Researcher: The target is a transcriptional repressor from Deinococcus, or possibly one domain of it: MTMVRNTRQRQAVLQALQTTRSHPDAASIHKAVRQDLPSISLGTVYRTLDALVAGGLAVTIERAGQATRYDFRRDDHHHHAVCRSCGAIFDLEVKDAPHLPPSQLPSGFQVADVRLEVHGFCAECQ

The starting design is an 87-residue minibinder: MSKFIKKIMKKIILFIIEKAEEIMAKIKELMKNASDDIKQKLDDLYMELKHFIKFLKRQIKNPAEVFEQAVIEFKKLKKIFEEIKKQ

Structure prediction before any mutation:
């Protein structure tokens, strides 16, 4: 029952992730989803997000001192710039992200995903 | 002095984690015989507690930054648990 009935809840959470570029935490997603599903609990949002991550439709962005943020996988690499001072996270459009040849990987290792993350200081923190 | 205060806050956060884990175990036991409506509420709370504990464990090296939030959030989650138990 719970898994079958979560299809509408799952779509609402997925849609909230798809329409934002802000890399929201679960509380922000919960707030956005409540506009369409007023009775949805934060616990249900967490369960749905865990399922989306397990299914490869979303990835987590983990930083010390901050709540987990979620990003929708859009077909390609999810590349980010992180400001070390204020914690802002920016999407990067990286067309020519490095591809590691098999000789640079452990024997038999199959690459599933490559994520570039740069750390620095945004214009407002200079 | 900053190290001493952080050590005390870390111990309190570890205590909160322990108590949150105890509530999660009680939720699992209660769900065995709960009605569908109560099971849904317990499962939602279980997920909130799971992510709360995960957040606190990540913050254990920076306890001063999250201490107040940890105490407030735990009191809220414990109150929700007690309210579900009355049903």
């Amino acid at each position: 029952m719970t898994m079958v009935r979560n299809t509408r809840q799952r779509q609402a959470v997925l849609q909230a992730l798809q329409t934002t570029r802000s890399h929201p935490d679960a509380a922000s997603i919960h707030k956005a989803v409540r506009q369409d599903l007023p009775s949805i609990s934060l616990g249900t949002v967490y369960r749905t997000l865990d399922a989306l991550v397990a299914g490869g439709l979303a990835v987590t962005i983990e930083r010390a001192g901050q709540a987990t943020r979620y990003d929708f996988r859009r077909d390609d690499h999810h590349h980010h710039a992180v400001c070390r001072s204020c914690g802002a996270i920016f999407d990067l459009e990286v067309k020519d992200a490095p591809h590691l040849p098999p000789s640079q990987l452990p024997s038999g290792f199959q690459v599933a995903d490559v994520r570039l993350e740069v750390h620095g200081f945004c214009a407002e923190c200079q | 002095m900053s190290k001493f205060i952080k050590k005390i806050m870390k111990k309190i956060i570890l205590f909160i984690i322990e108590k949150a884990e105890e509530i999660m175990a009680k939720i699992k036991e209660l769900m065995k015989n709960a009605s569908d409506d109560i099971k849904q509420k317990l499962d939602d709370l279980y997920m909130e507690l799971k992510h709360f504990i995960k957040f606190l464990k990540r913050q254990i090296k920076n306890p001063a930054e999250v201490f107040e939030q940890a105490v407030i959030e735990f009191k809220k989650l414990k109150k929700i648990f007690e309210e579900i138990k009355k049903q």

Where do they meet?

Modeller: The binder's second helix lies across a helical patch of the target, formed by Leu42, Gly43, Tyr46, Arg47 and Asp50 beside Ser41, and reaches a target loop running from Glu62 to Thr68. These structures, like every gain, loss or neutral effect described here, are computational estimates rather than measurements.

Researcher: With the starting design as the current lead, what does M47K/R58Y do?

Modeller: Binder Met47 rests against target Gly43, Tyr46 and Arg47, while binder Arg58 forms a salt bridge with target Glu62 and a hydrogen bond to Thr68. Predicted binding is reduced, and the design cannot be placed reliably. Lysine may be unwelcome near the target's positive Arg47, but either edit could be responsible.

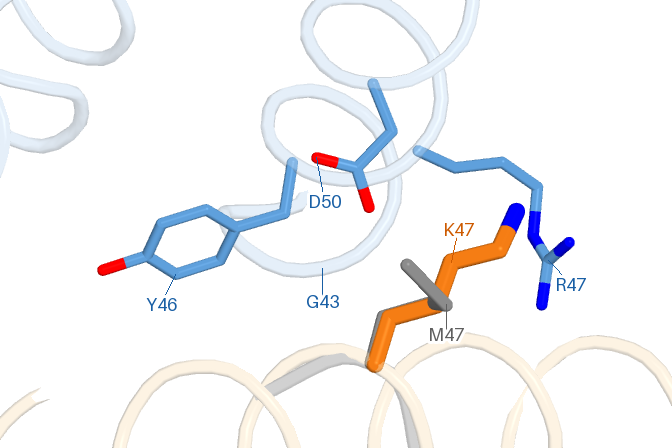
M47K is overlaid on the earlier pose near target Gly43, Tyr46 and Arg47, with the old side chain gray, the new one orange and target residues blue. In every panel, a dashed line is a polar contact in that particular model; some don't hold up in repeat predictions, and the text doesn't count them.

Researcher: What about E18K?

Modeller: Glu18, on the binder's first helix, has no lasting contact with the target. Predicted binding is unchanged. Lysine finds no partner either, which probably explains why the charge reversal is tolerated.

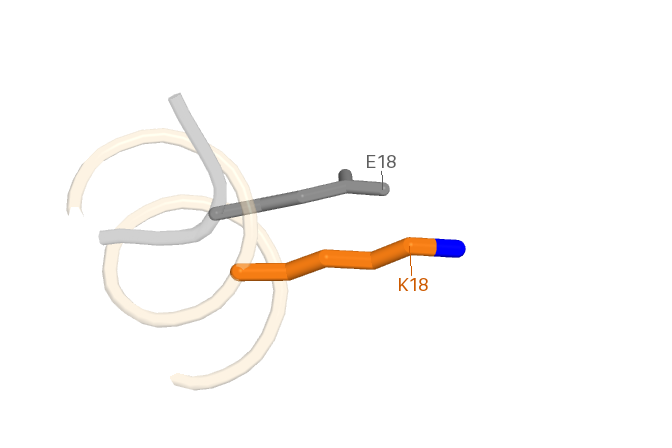
E18K is shown with no target residue close enough to draw.

Researcher: And D43N/D44E?

Modeller: Binder Asp43 makes a salt bridge with target Arg47; binder Asp44 hydrogen-bonds to target Ser41 and touches Gly43. The pair is expected to hurt, leaving no dependable binding arrangement. Removing one charge and lengthening the neighbouring side chain could each disturb these polar contacts.

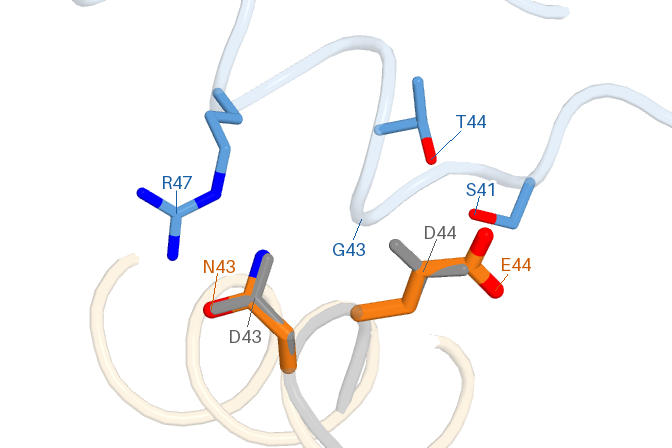
D43N/D44E is overlaid on the earlier pose beside target Ser41, Gly43, Thr44 and Arg47.

Researcher: What happens with D43G alone?

Modeller: This removes the side chain that pairs with target Arg47. The modelled interface deteriorates, and the binder's placement becomes uncertain. The missing salt bridge may matter, as may glycine's tendency to loosen helices.

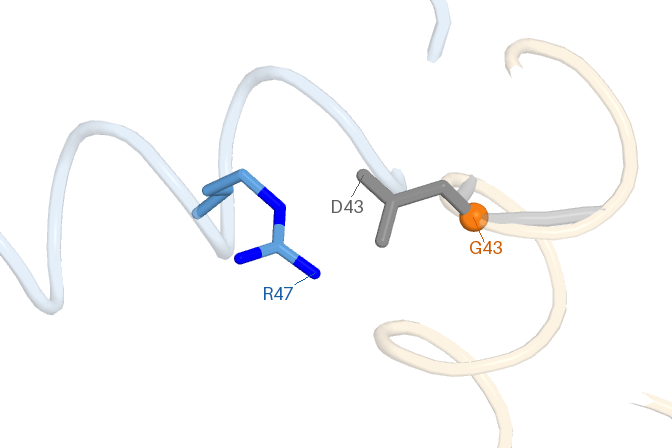
D43G is overlaid on the earlier pose next to target Arg47.

Researcher: How does H51Y fare?

Modeller: Binder His51 leans on target Tyr46 and hydrogen-bonds to Asp50. Tyrosine is predicted to impair binding. No reliable pose emerges, but the longer side chain plausibly cannot satisfy both partners as histidine does.

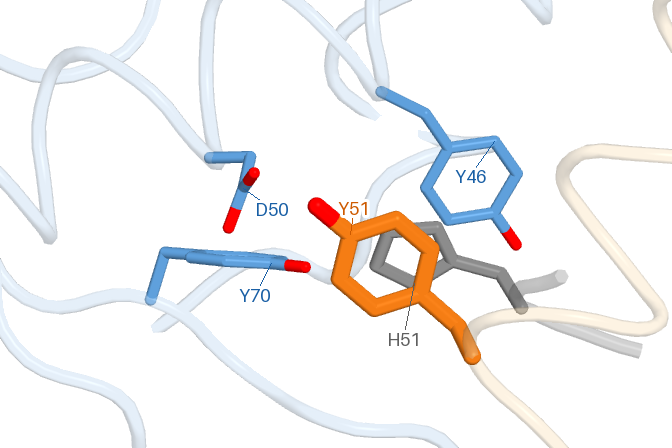
H51Y is shown with target Tyr46, Asp50 and Tyr70.

Researcher: What about D43S/E65L?

Modeller: Binder Asp43 pairs with target Arg47, whereas Glu65, on the binder's third helix, has no regular partner. Predicted binding stays about level. Ser43 hydrogen-bonds to target Arg47, and binder Asp44 takes over the salt bridge, perhaps compensating. Leu65 only grazes target Gly65, and binder Lys50 loses its salt bridge to target Asp50. Neither edit is kept.

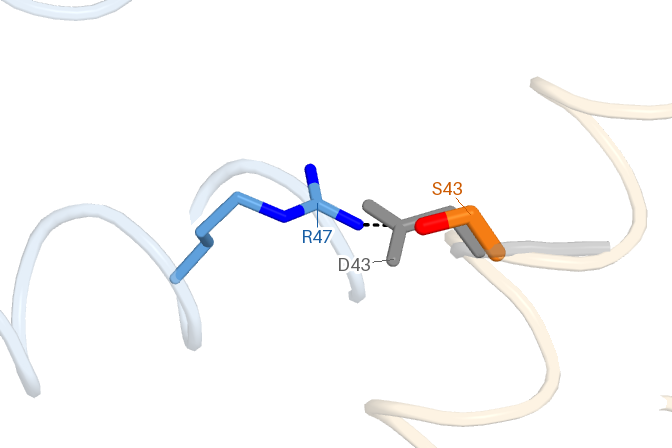
D43S is shown beside target Arg47.

Researcher: And K54P?

Modeller: Lys54 sits in the binder's second helix without consistently touching the target. The predicted effect is neutral. Proline also makes no lasting contact, and binder Arg58 loses its hydrogen bond to target Thr68. Proline usually disrupts helices, and the contacts do not explain its tolerance here.

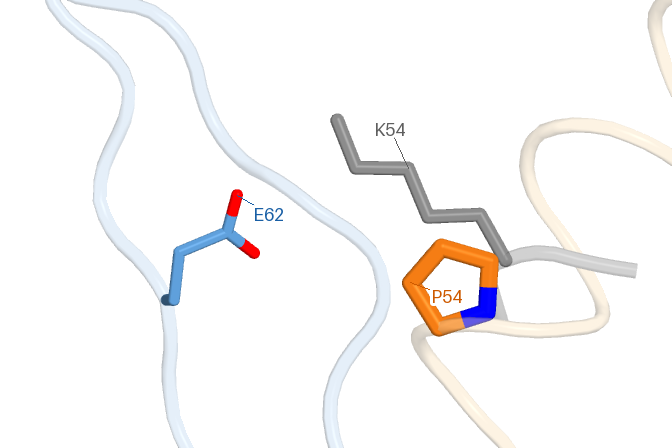
K54P is shown near target Glu62.

Researcher: What does M47G/F55L do?

Modeller: Binder Met47 covers target Gly43, Tyr46 and Arg47, and binder Phe55 meets target Gln66. Together the edits reduce predicted binding, with no trustworthy pose. Glycine would strip away methionine's packing, although this design alone cannot separate the two effects.

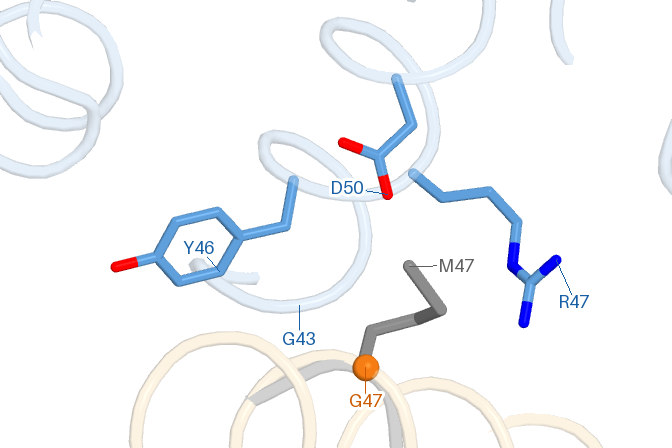
M47G is overlaid on the earlier pose with target Gly43, Tyr46, Arg47 and Asp50.

Researcher: How about R58K?

Modeller: Binder Arg58 engages target Glu62 and Thr68. Predicted binding is essentially unchanged, though the pose is uncertain. Lysine preserves the positive charge, but whether it preserves the salt bridge is unclear. The starting design remains the current lead.

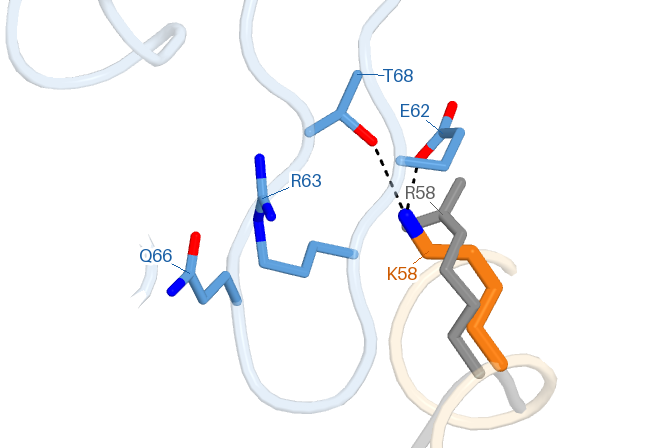
R58K is shown with target Glu62, Arg63, Gln66 and Thr68.

Researcher: And F55L by itself?

Modeller: Binder Phe55 lies against Gln66 in the target loop. The edit is expected to help, and this design becomes the current lead. Leucine lightly brushes target Gln66, Ala67 and Thr68. Binder Gln40 now meets target Ser41, and binder Gln59 hydrogen-bonds to the backbone of target Arg63, while binder Lys50 and Arg58 lose their links to target Asp50 and Thr68, respectively. A smaller side chain may let the helix settle differently. This also points to M47G as the liability in the earlier pair.

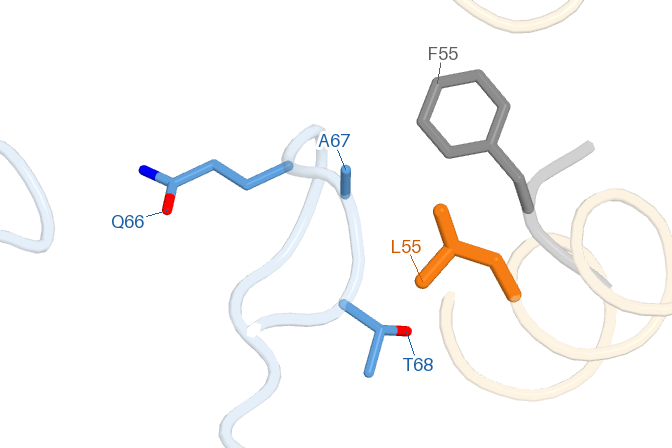
F55L is shown beside target Gln66, Ala67 and Thr68.

Researcher: What does N62Q do?

Modeller: Asn62, in a binder loop, has no persistent target contact. The modelled interface improves, so the edit joins F55L in the current lead. Glutamine rests against target Ala64, probably because its extra methylene provides the reach.

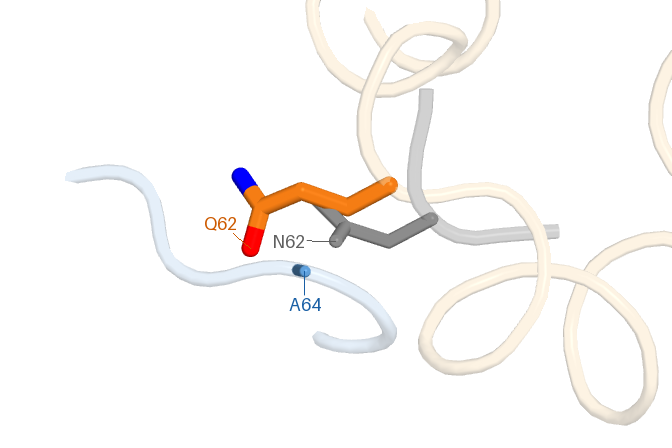
N62Q is shown next to target Ala64.

Researcher: And E48N?

Modeller: In the current lead, binder Glu48 lies against target Leu42 and Tyr46. Predicted binding is reduced. Asparagine still touches Tyr46 and adds a hydrogen bond to it, but loses Leu42, suggesting that reaching this hydrophobic residue matters more than the new bond.

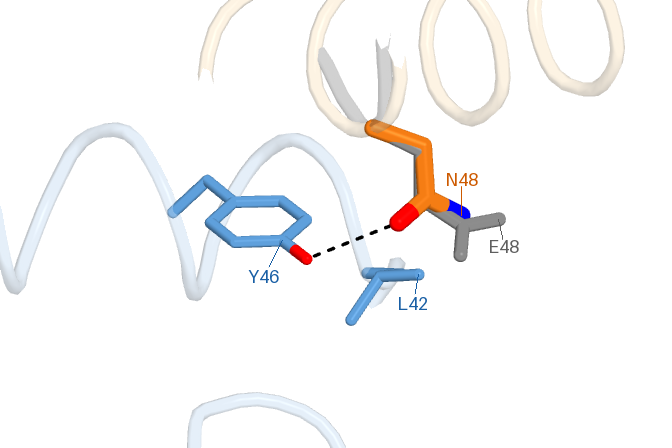
E48N is shown with target Leu42 and Tyr46.

Researcher: What about E22K/K39R?

Modeller: Glu22 and Lys39, on the binder's first and second helices, make no sustained target contact. The edits leave predicted binding unchanged, presumably because their replacements also stay out of the interface.

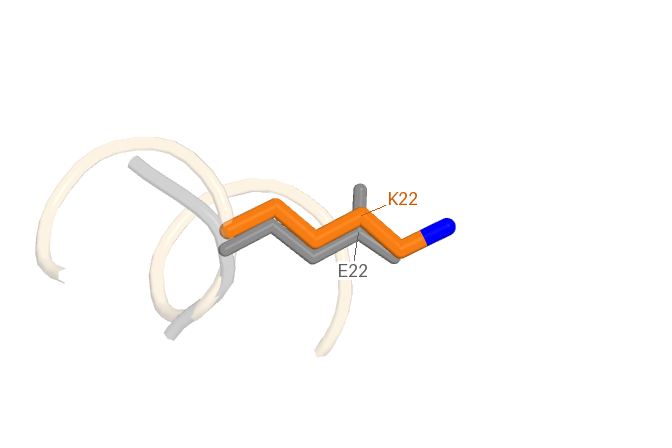
E22K is shown with no target residue near enough to draw.

Researcher: How does D44E/M47F fare?

Modeller: Binder Asp44 now touches target Leu42 and hydrogen-bonds to the Gly43 backbone, while binder Met47 still spans target Gly43, Tyr46 and Arg47. The modelled interface deteriorates sharply, with no reliable placement. Both replacements are larger and may crowd the close approach to target Gly43, though neither is tested alone.

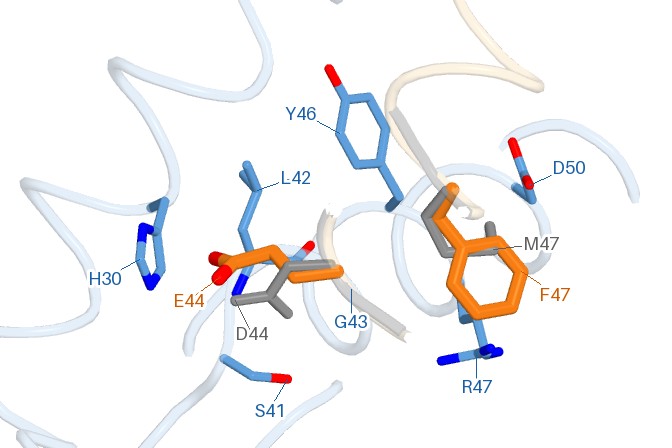
D44E/M47F is overlaid on the earlier pose near target Ser41, Leu42, Gly43, Tyr46 and Arg47.

Researcher: And R58S/Q69M?

Modeller: Binder Arg58 pairs with target Glu62, and Gln69, on the binder's third helix, touches target Gly65. Predicted binding holds steady. Serine hydrogen-bonds to Glu62 and methionine keeps the Gly65 contact, although binder Leu55 slips off target Ala67. The salt bridge thus seems replaceable, but neither edit is carried forward.

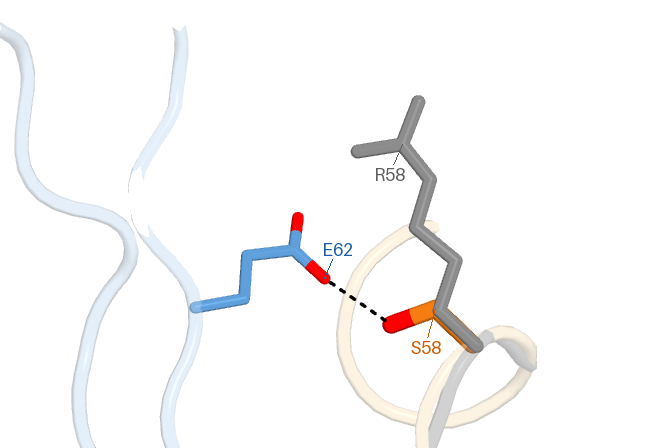
R58S is shown beside target Glu62.

Researcher: What does E48M/Q69F do?

Modeller: Binder Glu48 contacts target Leu42 and Tyr46, and binder Gln69 contacts target Gly65. The pair is predicted to improve binding, and both edits enter the current lead. Met48 lies against Leu42, Phe69 covers target Gly65 and Gln66, and binder Asp44 gains a hydrogen bond to the Leu42 backbone. Binder Gln40 loses a hydrogen bond to target Ser41, and binder Leu55 and Val66 leave target Glu62 and Ala64, respectively. Better nonpolar packing may outweigh those losses, but neither edit can take sole credit.

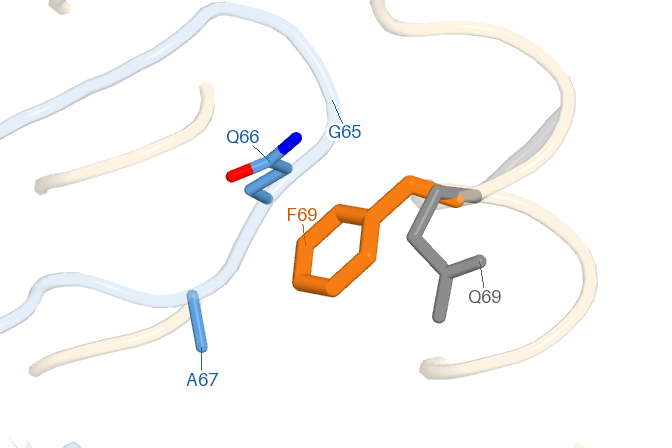
Q69F is shown with target Gly65, Gln66 and Ala67.

Researcher: How about E65Q?

Modeller: Binder Glu65 now sits against target Ala64. Predicted binding is unchanged, so the current lead stands. Glutamine keeps that contact, which apparently needs no charge, while binder Arg58 loses its packing against target Glu62.

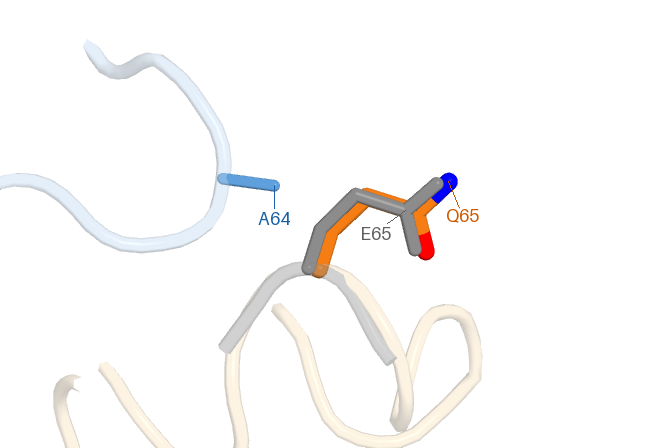
E65Q is shown next to target Ala64.

Researcher: And M47I/M48R?

Modeller: Binder Met47 covers target Gly43, Tyr46 and Arg47, and binder Met48 meets target Leu42. Predicted binding is greatly reduced. Yet isoleucine keeps the same partners, and arginine touches both Leu42 and Tyr46. Elsewhere, binder Gln40 and Phe69 lose target Ser41 and Gln66, respectively. The contacts hardly explain so large a drop; isoleucine's branching or a positive charge against Leu42 might contribute.

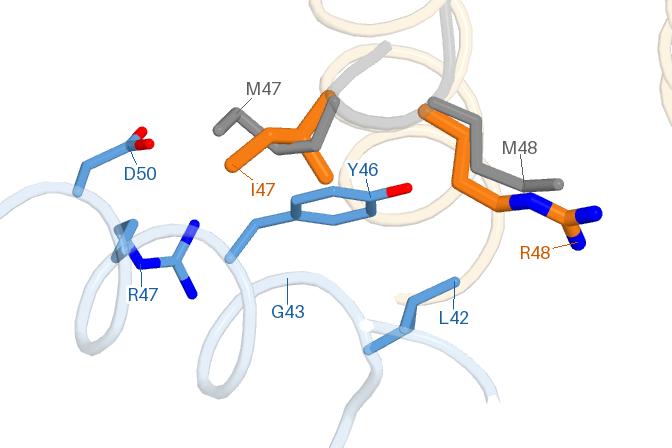
M47I/M48R is shown with target Leu42, Gly43, Tyr46, Arg47 and Asp50.

Researcher: Which design is best overall?

Modeller: The one carrying E48M/F55L/N62Q/Q69F, with a confidently modelled interface and predicted binding greatly improved over the start: MSKFIKKIMKKIILFIIEKAEEIMAKIKELMKNASDDIKQKLDDLYMMLKHFIKLLKRQIKQPAEVFEFAVIEFKKLKKIFEEIKKQ

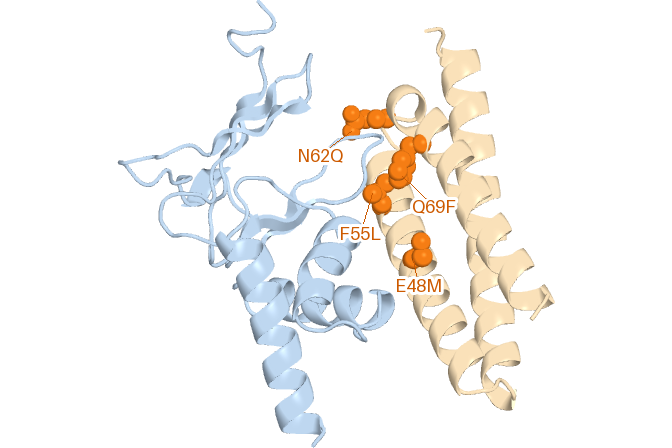
The final complex shows the target in pale blue and the binder in pale orange, with side chains that differ from the start as orange spheres.

Researcher: What does this target want from a binder?

Modeller: At the helical patch, the predictions favor binder Asp43 opposite target Arg47, a short Asp44 against the target backbone at Leu42 and Gly43, a flexible Met47 over Gly43 and Tyr46, and His51 linking target Tyr46 and Asp50. Binder position 48 appears to suit a long, nonpolar side chain reaching Leu42.

Along the target loop, they favor leucine over phenylalanine at binder position 55, a polar partner for target Glu62 at 58, and glutamine at 62, although its Ala64 contact does not persist in the final model. Binder Gln59 supplies hydrogen bonds to the loop's backbone, and Phe69, favored together with Met48, adds packing.

They argue against glycine at binder position 43, asparagine at 48 and tyrosine at 51. Every design replacing Asp44 or Met47 also has reduced predicted binding, though always with a second edit present. Changing charges away from the interface is expected to offer little.